Redesigning a minibinder against an Escherichia coli MurR/RpiR family regulator

A tyrosine, the only one in the binding site, stands among the hydrophobic and charged side chains of a largely helical surface on the target, a MurR/RpiR family transcriptional regulator from Escherichia coli. An 89-residue minibinder meets this surface with two helices. Every structure and binding effect described here is computed, not measured.

Target sequence: MTVKSLIQSNYPTLHQAEKKVADYILSHAHEVVNYSVTELSEKSHASEATIVRTCKKLGYQGYYHLKIALAKEVINPDNSYPDNTDFTDITSLATFLLKKQAEDLIQSTQFFNAEVLESIL

Starting design: DREEEEEEEEEEKLKKILRFLDKQMKKFKKTLKILDNLAKSDDHDSSSSKKFIKFIKKALKIIIKIFGKIKERIEERIEERERRRRRRR

Folding the sequences together gives this model.
């Protein structure tokens, strides 16, 4: 489940203050992955407690775990995301991101051959 | 003119490689920034997780540096080809 899809499916159950947090995450995902809870509180005009409650209503243990899931979507926005890629820690996230970037490099070998590489070097 | 077509084809290949490298470098920089910020806010005391993330960050910095050097060489080759083209006009 993506953060976006969880927000969409849970949106009707969110209180007004929680909807503000969810809306901000949807429209500013690239910035939110790098925000502390304090920074998100300031930017979304919601309390830190409201942010944590919103994350829990979406099914995350807290804001840190929401950010882990969000990072996957921010770095690879054009990829399909299978539901079996749940991340609960930074190590699993790092491994997934490196794997996806390695796959991009492997696909690019269709554009690189020995003649092209020799023309550069 | 066959020589002009070959020069344009090679320049286009170089530009494709440059766009690819720029895209990959942006992704690596995003990954590095996100992992750095997440590691700072992690409450866990797992030493193996911290060592793994430290290693990954170091590897990403090296990759970014190498891609940057390759990008510079490609940019120089494209500029050289553009200067030759202007002189022929």
């Amino acid at each position: 489940m993506t953060v976006k899809s969880l927000i969409q499916s849970n949106y009707p159950t969110l209180h007004q203050a929680e909807k503000k947090v969810a809306d901000y995450i949807l429209s500013h995902a690239h910035e939110v992955v790098n925000y502390s809870v304090t920074e998100l509180s300031e930017k979304s005009h919601a309390s830190e407690a409201t942010i944590v409650r919103t994350c829990k209503k979406l099914g995350y243990q807290g804001y840190y775990h929401l950010k882990i899931a969000l990072a996957k979507e921010v770095i690879n926005p054009d990829n399909s995301y299978p539901d079996n890629t749940d991340f609960t820690d930074i190590t699993s996230l790092a491994t997934f991101l490196l794997k996806k970037q390695a796959e991009d490099l492997i696909q690019s070998t269709q554009f690189f051959n020995a003649e092209v590489l020799e023309s550069i070097l | 003119d066959r020589e002009e077509e070959e020069e344009e084809e090679e320049e286009e290949k170089l530009k494709k490689i440059l766009r690819f490298l720029d895209k990959q470098m942006k992704k690596f920089k995003k990954t590095l920034k996100i992992l750095d910020n997440l590691a700072k806010s992690d409450d866990h005391d797992s030493s193996s997780s911290k060592k793994f993330i430290k290693f990954i960050k170091k590897a990403l910095k090296i990759i970014i540096k190498i891609f940057g050097k390759i990008k510079e060489r490609i940019e120089e080759r494209i500029e050289e080809r553009e200067r030759r083209r202007r002189r022929r006009r």

Each variant is made from and compared with the reference, the best design so far, beginning with the starting design. Mutations are always in the binder, and the residues they contact are always the target's.

1. K33->R changes a helix 1 lysine that rests against target N34. The thing to know about K33->R is that it leaves the predicted interaction with the target essentially alone, so the reference stays. Arginine meets N34 too, which suggests that either long, positive side chain serves here.

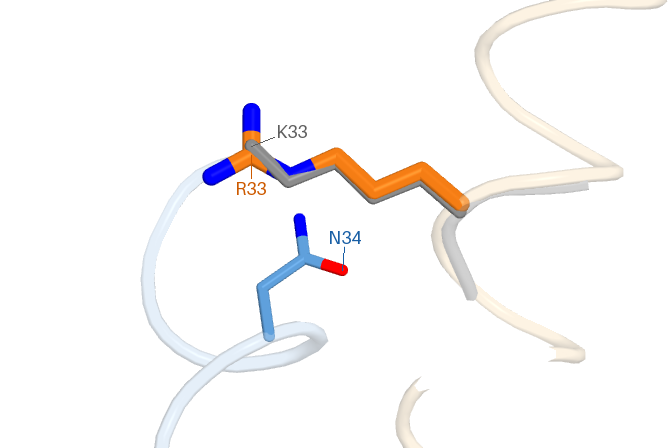
K33->R beside target N34, with the old side chain gray, the new one orange and the target blue. Here and below, any dashes link polar atoms that lie close in one sampled model; some don't hold up in repeat predictions, and the text doesn't count them.

2. L38->F + S49->Y replaces a helix 1 leucine nestled among target Y64, K67, I68 and I90, and a helix 2 serine hydrogen-bonded to T91. This variant's predicted grip on the target is looser than before, and it is dropped. Its position on the target is too uncertain to read contacts from. Either ring may be too bulky for its surroundings.

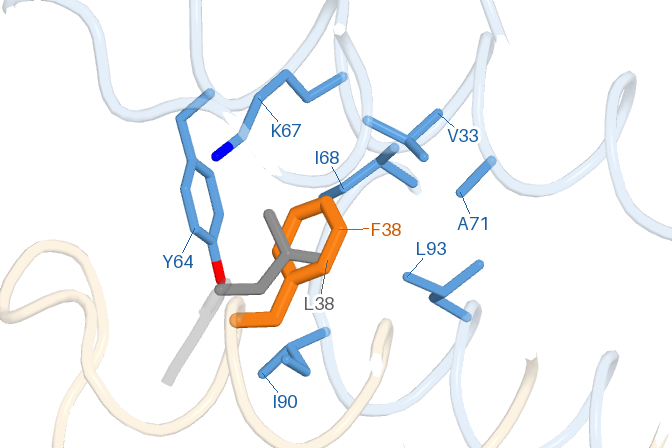
L38->F among target Y64, K67, I68 and I90.

3. L14->F + D42->E alters a helix 1 leucine that grazes target S119 and I120, and a loop aspartate lying against Y64. The binder bearing both is predicted to stick about as well as the reference, which stays. F14 only brushes S119, E42 finds no lasting partner, and binder S49 loses its hydrogen bond to T91. The lost contacts may contribute little.

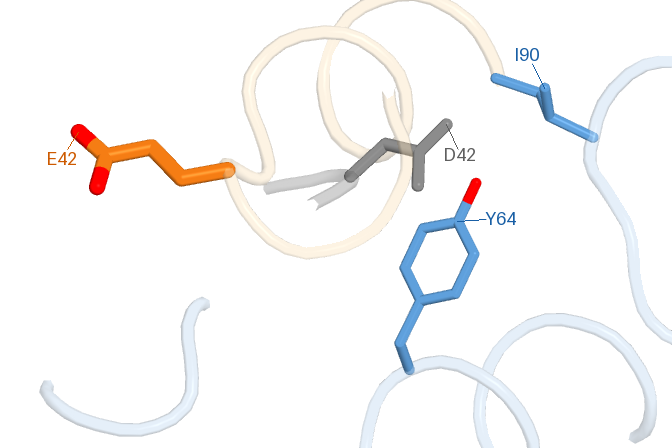
D42->E with target Y64 and I90.

4. L14->M changes only the leucine at the fringe of target S119 and I120. By the model's reckoning, this variant is about as good a binder as the reference, and it is not kept. Methionine skims the same residues, so position 14 seems too peripheral for these hydrophobic swaps to matter.

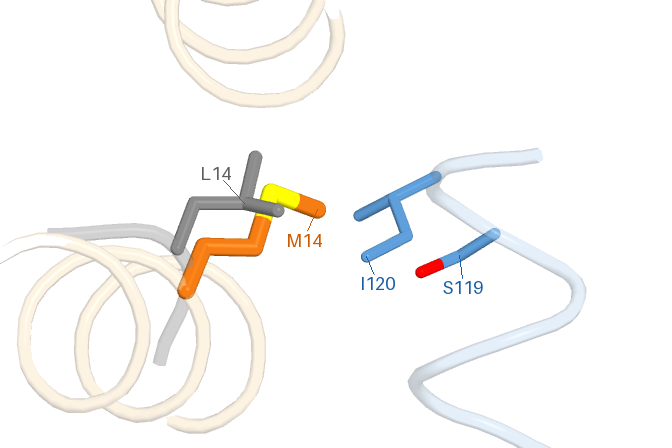
L14->M near target S119 and I120.

5. K13->G + I53->M removes a helix 1 side chain that hardly reaches target V116 and replaces a helix 2 isoleucine touching I90. The thing to know about this pair is that it leaves predicted binding much as it is, and the reference stands. G13 remains marginal, while M53 reaches A94 as well as I90. Neighboring contacts are both gained and lost, perhaps cancelling out.

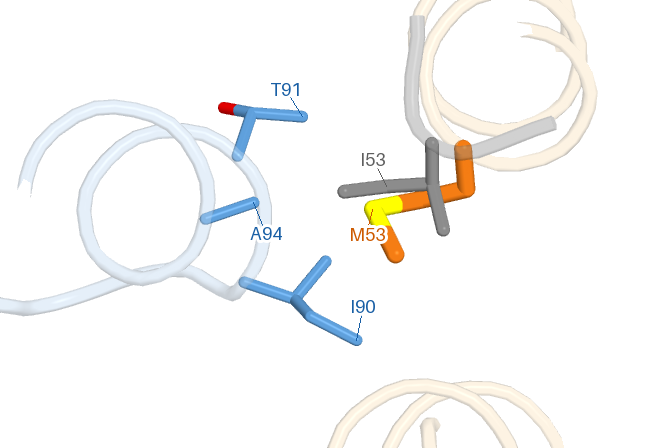
I53->M with target I90, T91 and A94.

6. I53->T + R77->G changes two helix 2 residues, the isoleucine against target I90 and an arginine hydrogen-bonded to the backbone of S119. The variant's modelled grip is looser than before, so it is discarded. No reliable bound arrangement emerges. Threonine offers less hydrophobic surface, and glycine removes the bonding side chain and tends to destabilize helices, so either could be responsible.

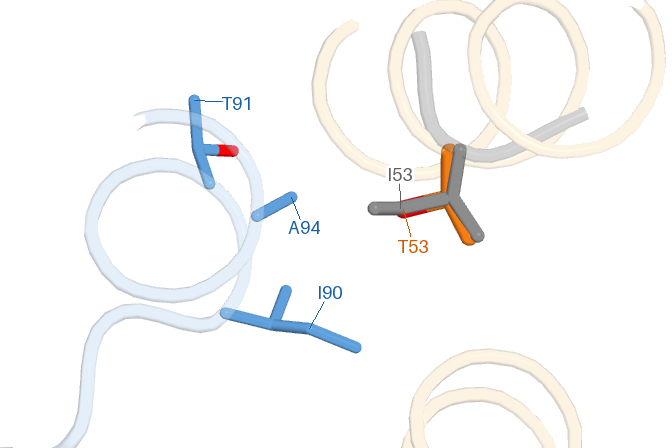
I53->T with target I90, T91 and A94.

7. F28->W + L35->D acts on helix 1, where the phenylalanine touches target Q101 and the leucine meets I90 and A94. The binder bearing these mutations is predicted to stick worse than the reference and is set aside. It cannot be placed with confidence. Putting a charge against hydrophobic residues is a plausible cost, though the larger ring may also contribute.

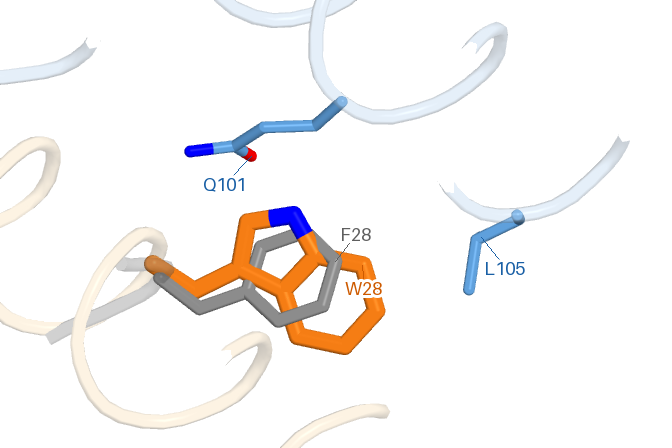
F28->W, with the variant laid onto the earlier design's pose, beside target Q101 and L105.

8. T31->E + I56->V replaces a helix 1 threonine that touches target L97 and hydrogen-bonds to Q101, and a helix 2 isoleucine against L98. By the model's reckoning, this variant is a far stronger binder, and it becomes the reference. E31 lies along I75 and L97 and forms a salt bridge with K100, although it also nears the negative D104. V56 fits against A94 and L98, and binder K16 and F20 pick up target F111. The new charge pair and the compact valine could both help, but their effects are not separated.

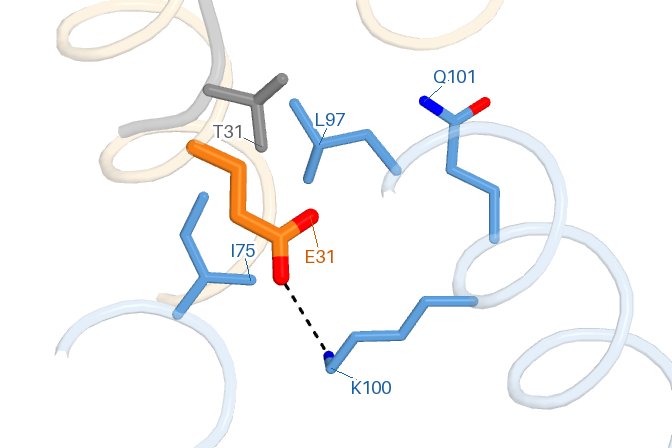
T31->E among target I75, L97, K100 and Q101.

9. F20->Y + F67->M changes a helix 1 ring that touches target S108, F111 and F112, and a helix 2 ring against L105 and F112. The thing to know about these mutations is that they leave the computed interaction about where it is, and neither is kept. Both new residues lose F112 but retain their other partners. Contacts gained elsewhere, such as binder F28 with target L105, may offset the losses.

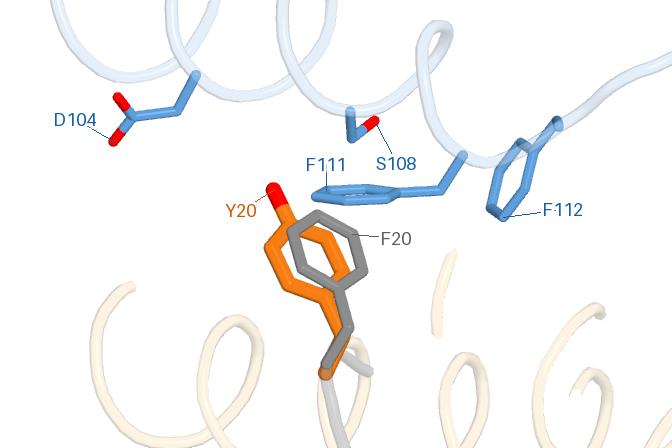
F20->Y with target D104, S108, F111 and F112.

10. K27->H + E31->Y replaces two charged helix 1 residues, the lysine paired with target D104 and the glutamate paired with K100. This variant's predicted grip is looser than before, so the reference holds. H27 makes no stable contact, while Y31 rests against I75, L97 and K100 without a salt bridge. Losing the charge pairs probably costs more than the ring returns, though the blame cannot be assigned to one mutation.

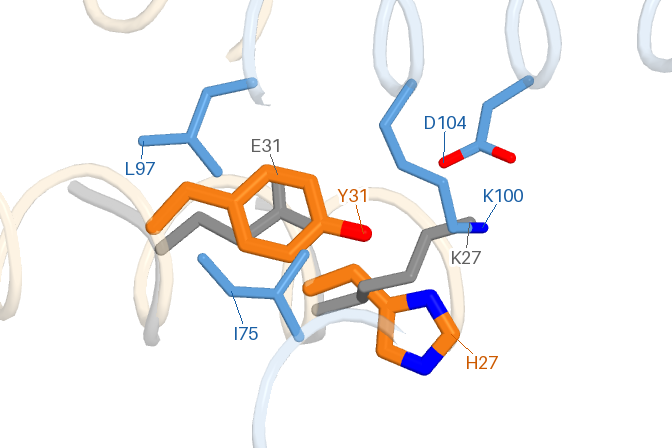
K27->H + E31->Y with target I75, L97, K100 and D104.

11. F28->K replaces a helix 1 ring that, in the current reference, lies against target D104. The binder bearing F28->K is predicted to stick better and becomes the reference. K28 forms a salt bridge with D104 and a hydrogen bond to Q101, despite the positive target K100 nearby, while binder K27 gives up its own bridge to D104. An amine apparently suits this polar patch better than a hydrophobic ring does.

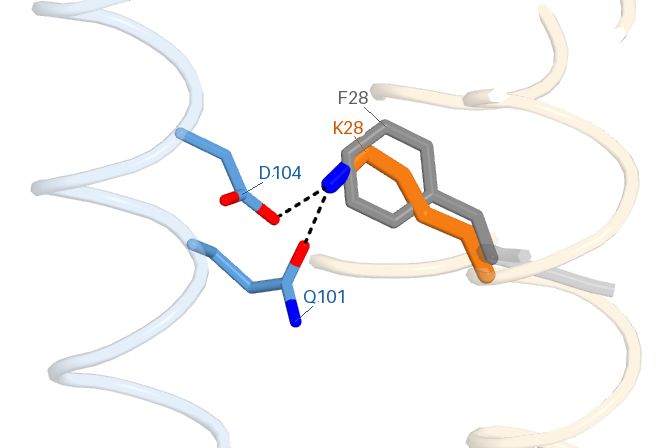
F28->K beside target Q101 and D104.

12. V56->K changes the helix 2 valine seated against target A94 and L98. By the model's reckoning, this variant is a far weaker binder than the reference, and the valine stays. Lysine touches the same residues but finds no acidic partner. The likely cost is forcing a long, charged side chain into a snug hydrophobic spot, away from water.

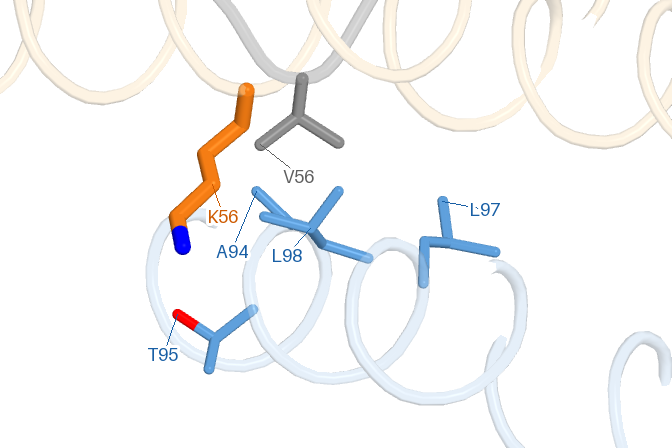
V56->K among target A94, T95, L97 and L98.

13. L38->I + V56->Y alters the leucine among target Y64, K67, I68 and I90, along with the valine against A94 and L98. The thing to know about this pair is that it greatly weakens the predicted interaction, so it is dropped. I38 keeps its neighbors but loses a backbone hydrogen bond to Y64. Y56 leaves A94, lies against L97, L98 and Q101, and hydrogen-bonds to the L97 backbone. A size limit at position 56 would fit the lysine result too, but L38->I may share the blame.

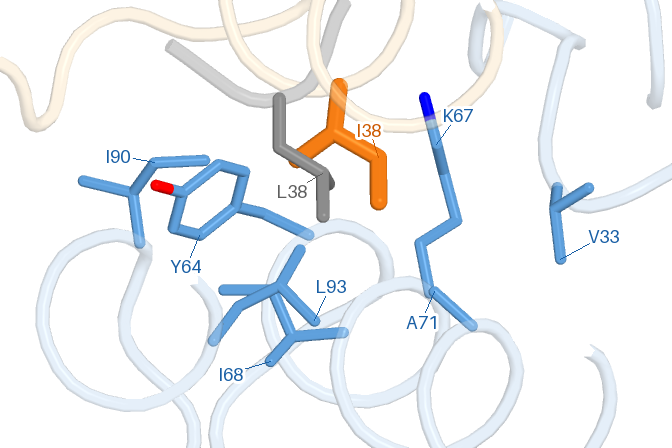
L38->I among target Y64, K67, I68 and I90.

14. E10->L + F20->W changes a helix 1 glutamate with no regular partner and the ring now touching target S108 and F111. The variant's predicted grip is tighter than before, making it the new reference. L10 reaches S119, and W20 spans Q107, S108 and F111. Binder K13 also gains a salt bridge with E115, and binder K16 regains F111. Broader coverage of this end of the site probably helps, though neither mutation is tested alone.

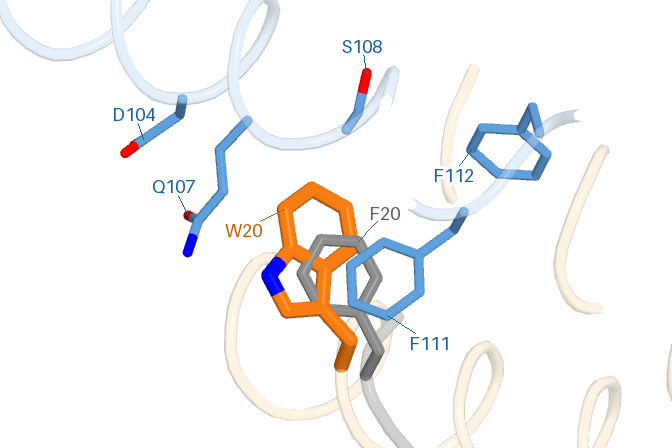
F20->W with target Q107, S108, F111 and F112.

15. L21->F + S41->E replaces a helix 1 leucine lacking any consistent contact and a serine on the same helix that touches target Y64. The binder bearing both is expected to stick about as well as the reference, which stays. F21 meets S108, F111 and F112, while E41 keeps Y64 and forms a salt bridge with K67. Binder K16, I17 and Q24 lose contacts, so the ring may simply redistribute the packing.

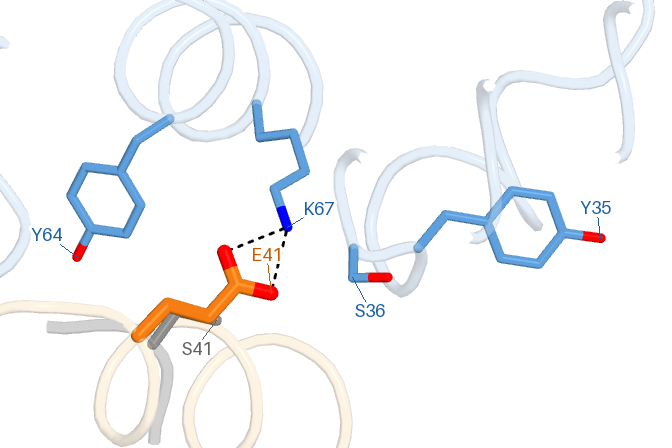
S41->E with target Y35, S36, Y64 and K67.

16. S41->E alone changes the serine beside target Y64. By the model's reckoning, this variant is about as good a binder as the reference, and it is not carried forward. The salt bridge with K67 appears again, with no changes elsewhere. The contacts do not explain the lack of gain, though a charge pair may only repay the cost of shedding its water.

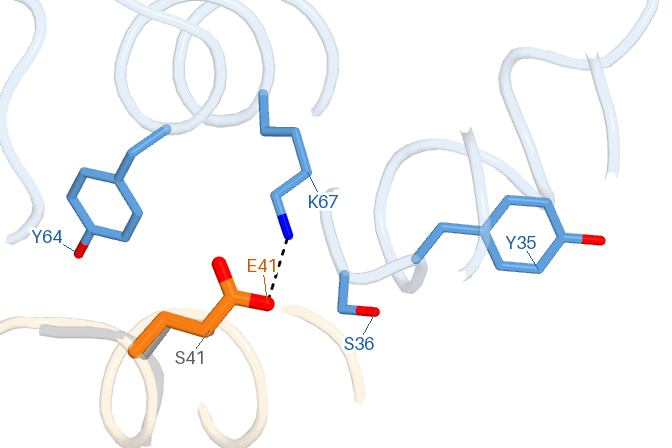
S41->E as a single mutation, near target Y64 and K67.

17. L60->M + I70->A alters helix 2, where the leucine touches target Q101 and the isoleucine touches F112. The thing to know about this pair is that it leaves predicted binding roughly unchanged, and the reference remains. M60 adds L97, and A70 still reaches F112. Binder L21 now meets F112 too, possibly making up for the smaller side chain.

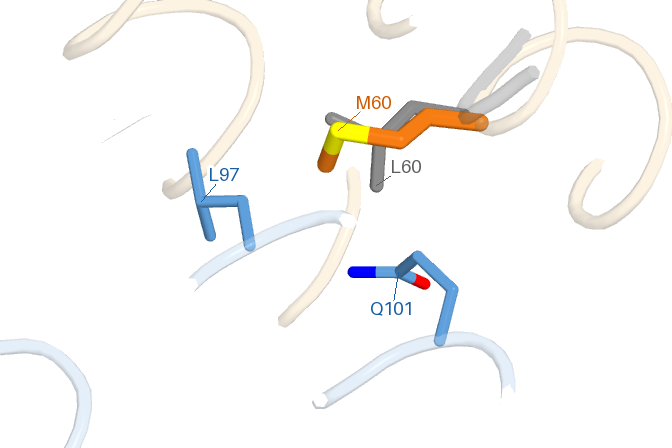
L60->M beside target L97 and Q101.

The best design overall is variant 14, which carries E10->L + F20->W + F28->K + T31->E + I56->V. It is predicted to bind far better than the starting design, and its interface is modelled with confidence.

Final design: DREEEEEEELEEKLKKILRWLDKQMKKKKKELKILDNLAKSDDHDSSSSKKFIKFVKKALKIIIKIFGKIKERIEERIEERERRRRRRR

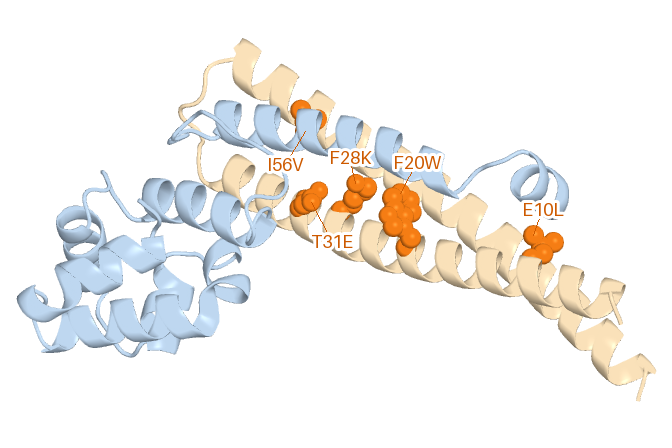
The final complex, with the target pale blue, the binder pale orange and the side chains that differ from the start as orange spheres.

The predictions favor a binder that matches the charges in the middle of the site and covers the hydrophobic surface on either side. In the middle, that means glutamate at binder position 31 facing target K100, and lysine at 28 facing target D104 and Q101. The lysine is the only gain traced to a single mutation.

On one side, they favor a compact hydrophobic residue such as valine at position 56, against target A94 and L98. Binder L35, L38 and I53 surround target I90, with L38 also reaching Y64, and methionine appears tolerable at 53. On the other side, they favor tryptophan at 20, against target Q107, S108 and F111, together with leucine at 10 near S119.

The clearest thing to avoid is lysine at 56. Tyrosine there, aspartate at 35, replacing L38, pairing threonine at 53 with glycine at 77, and removing the central salt bridges are also suspect, though the evidence comes from combined mutations. The swaps tried at 14, 33 and 41 bring no predicted gain, even when one adds a salt bridge.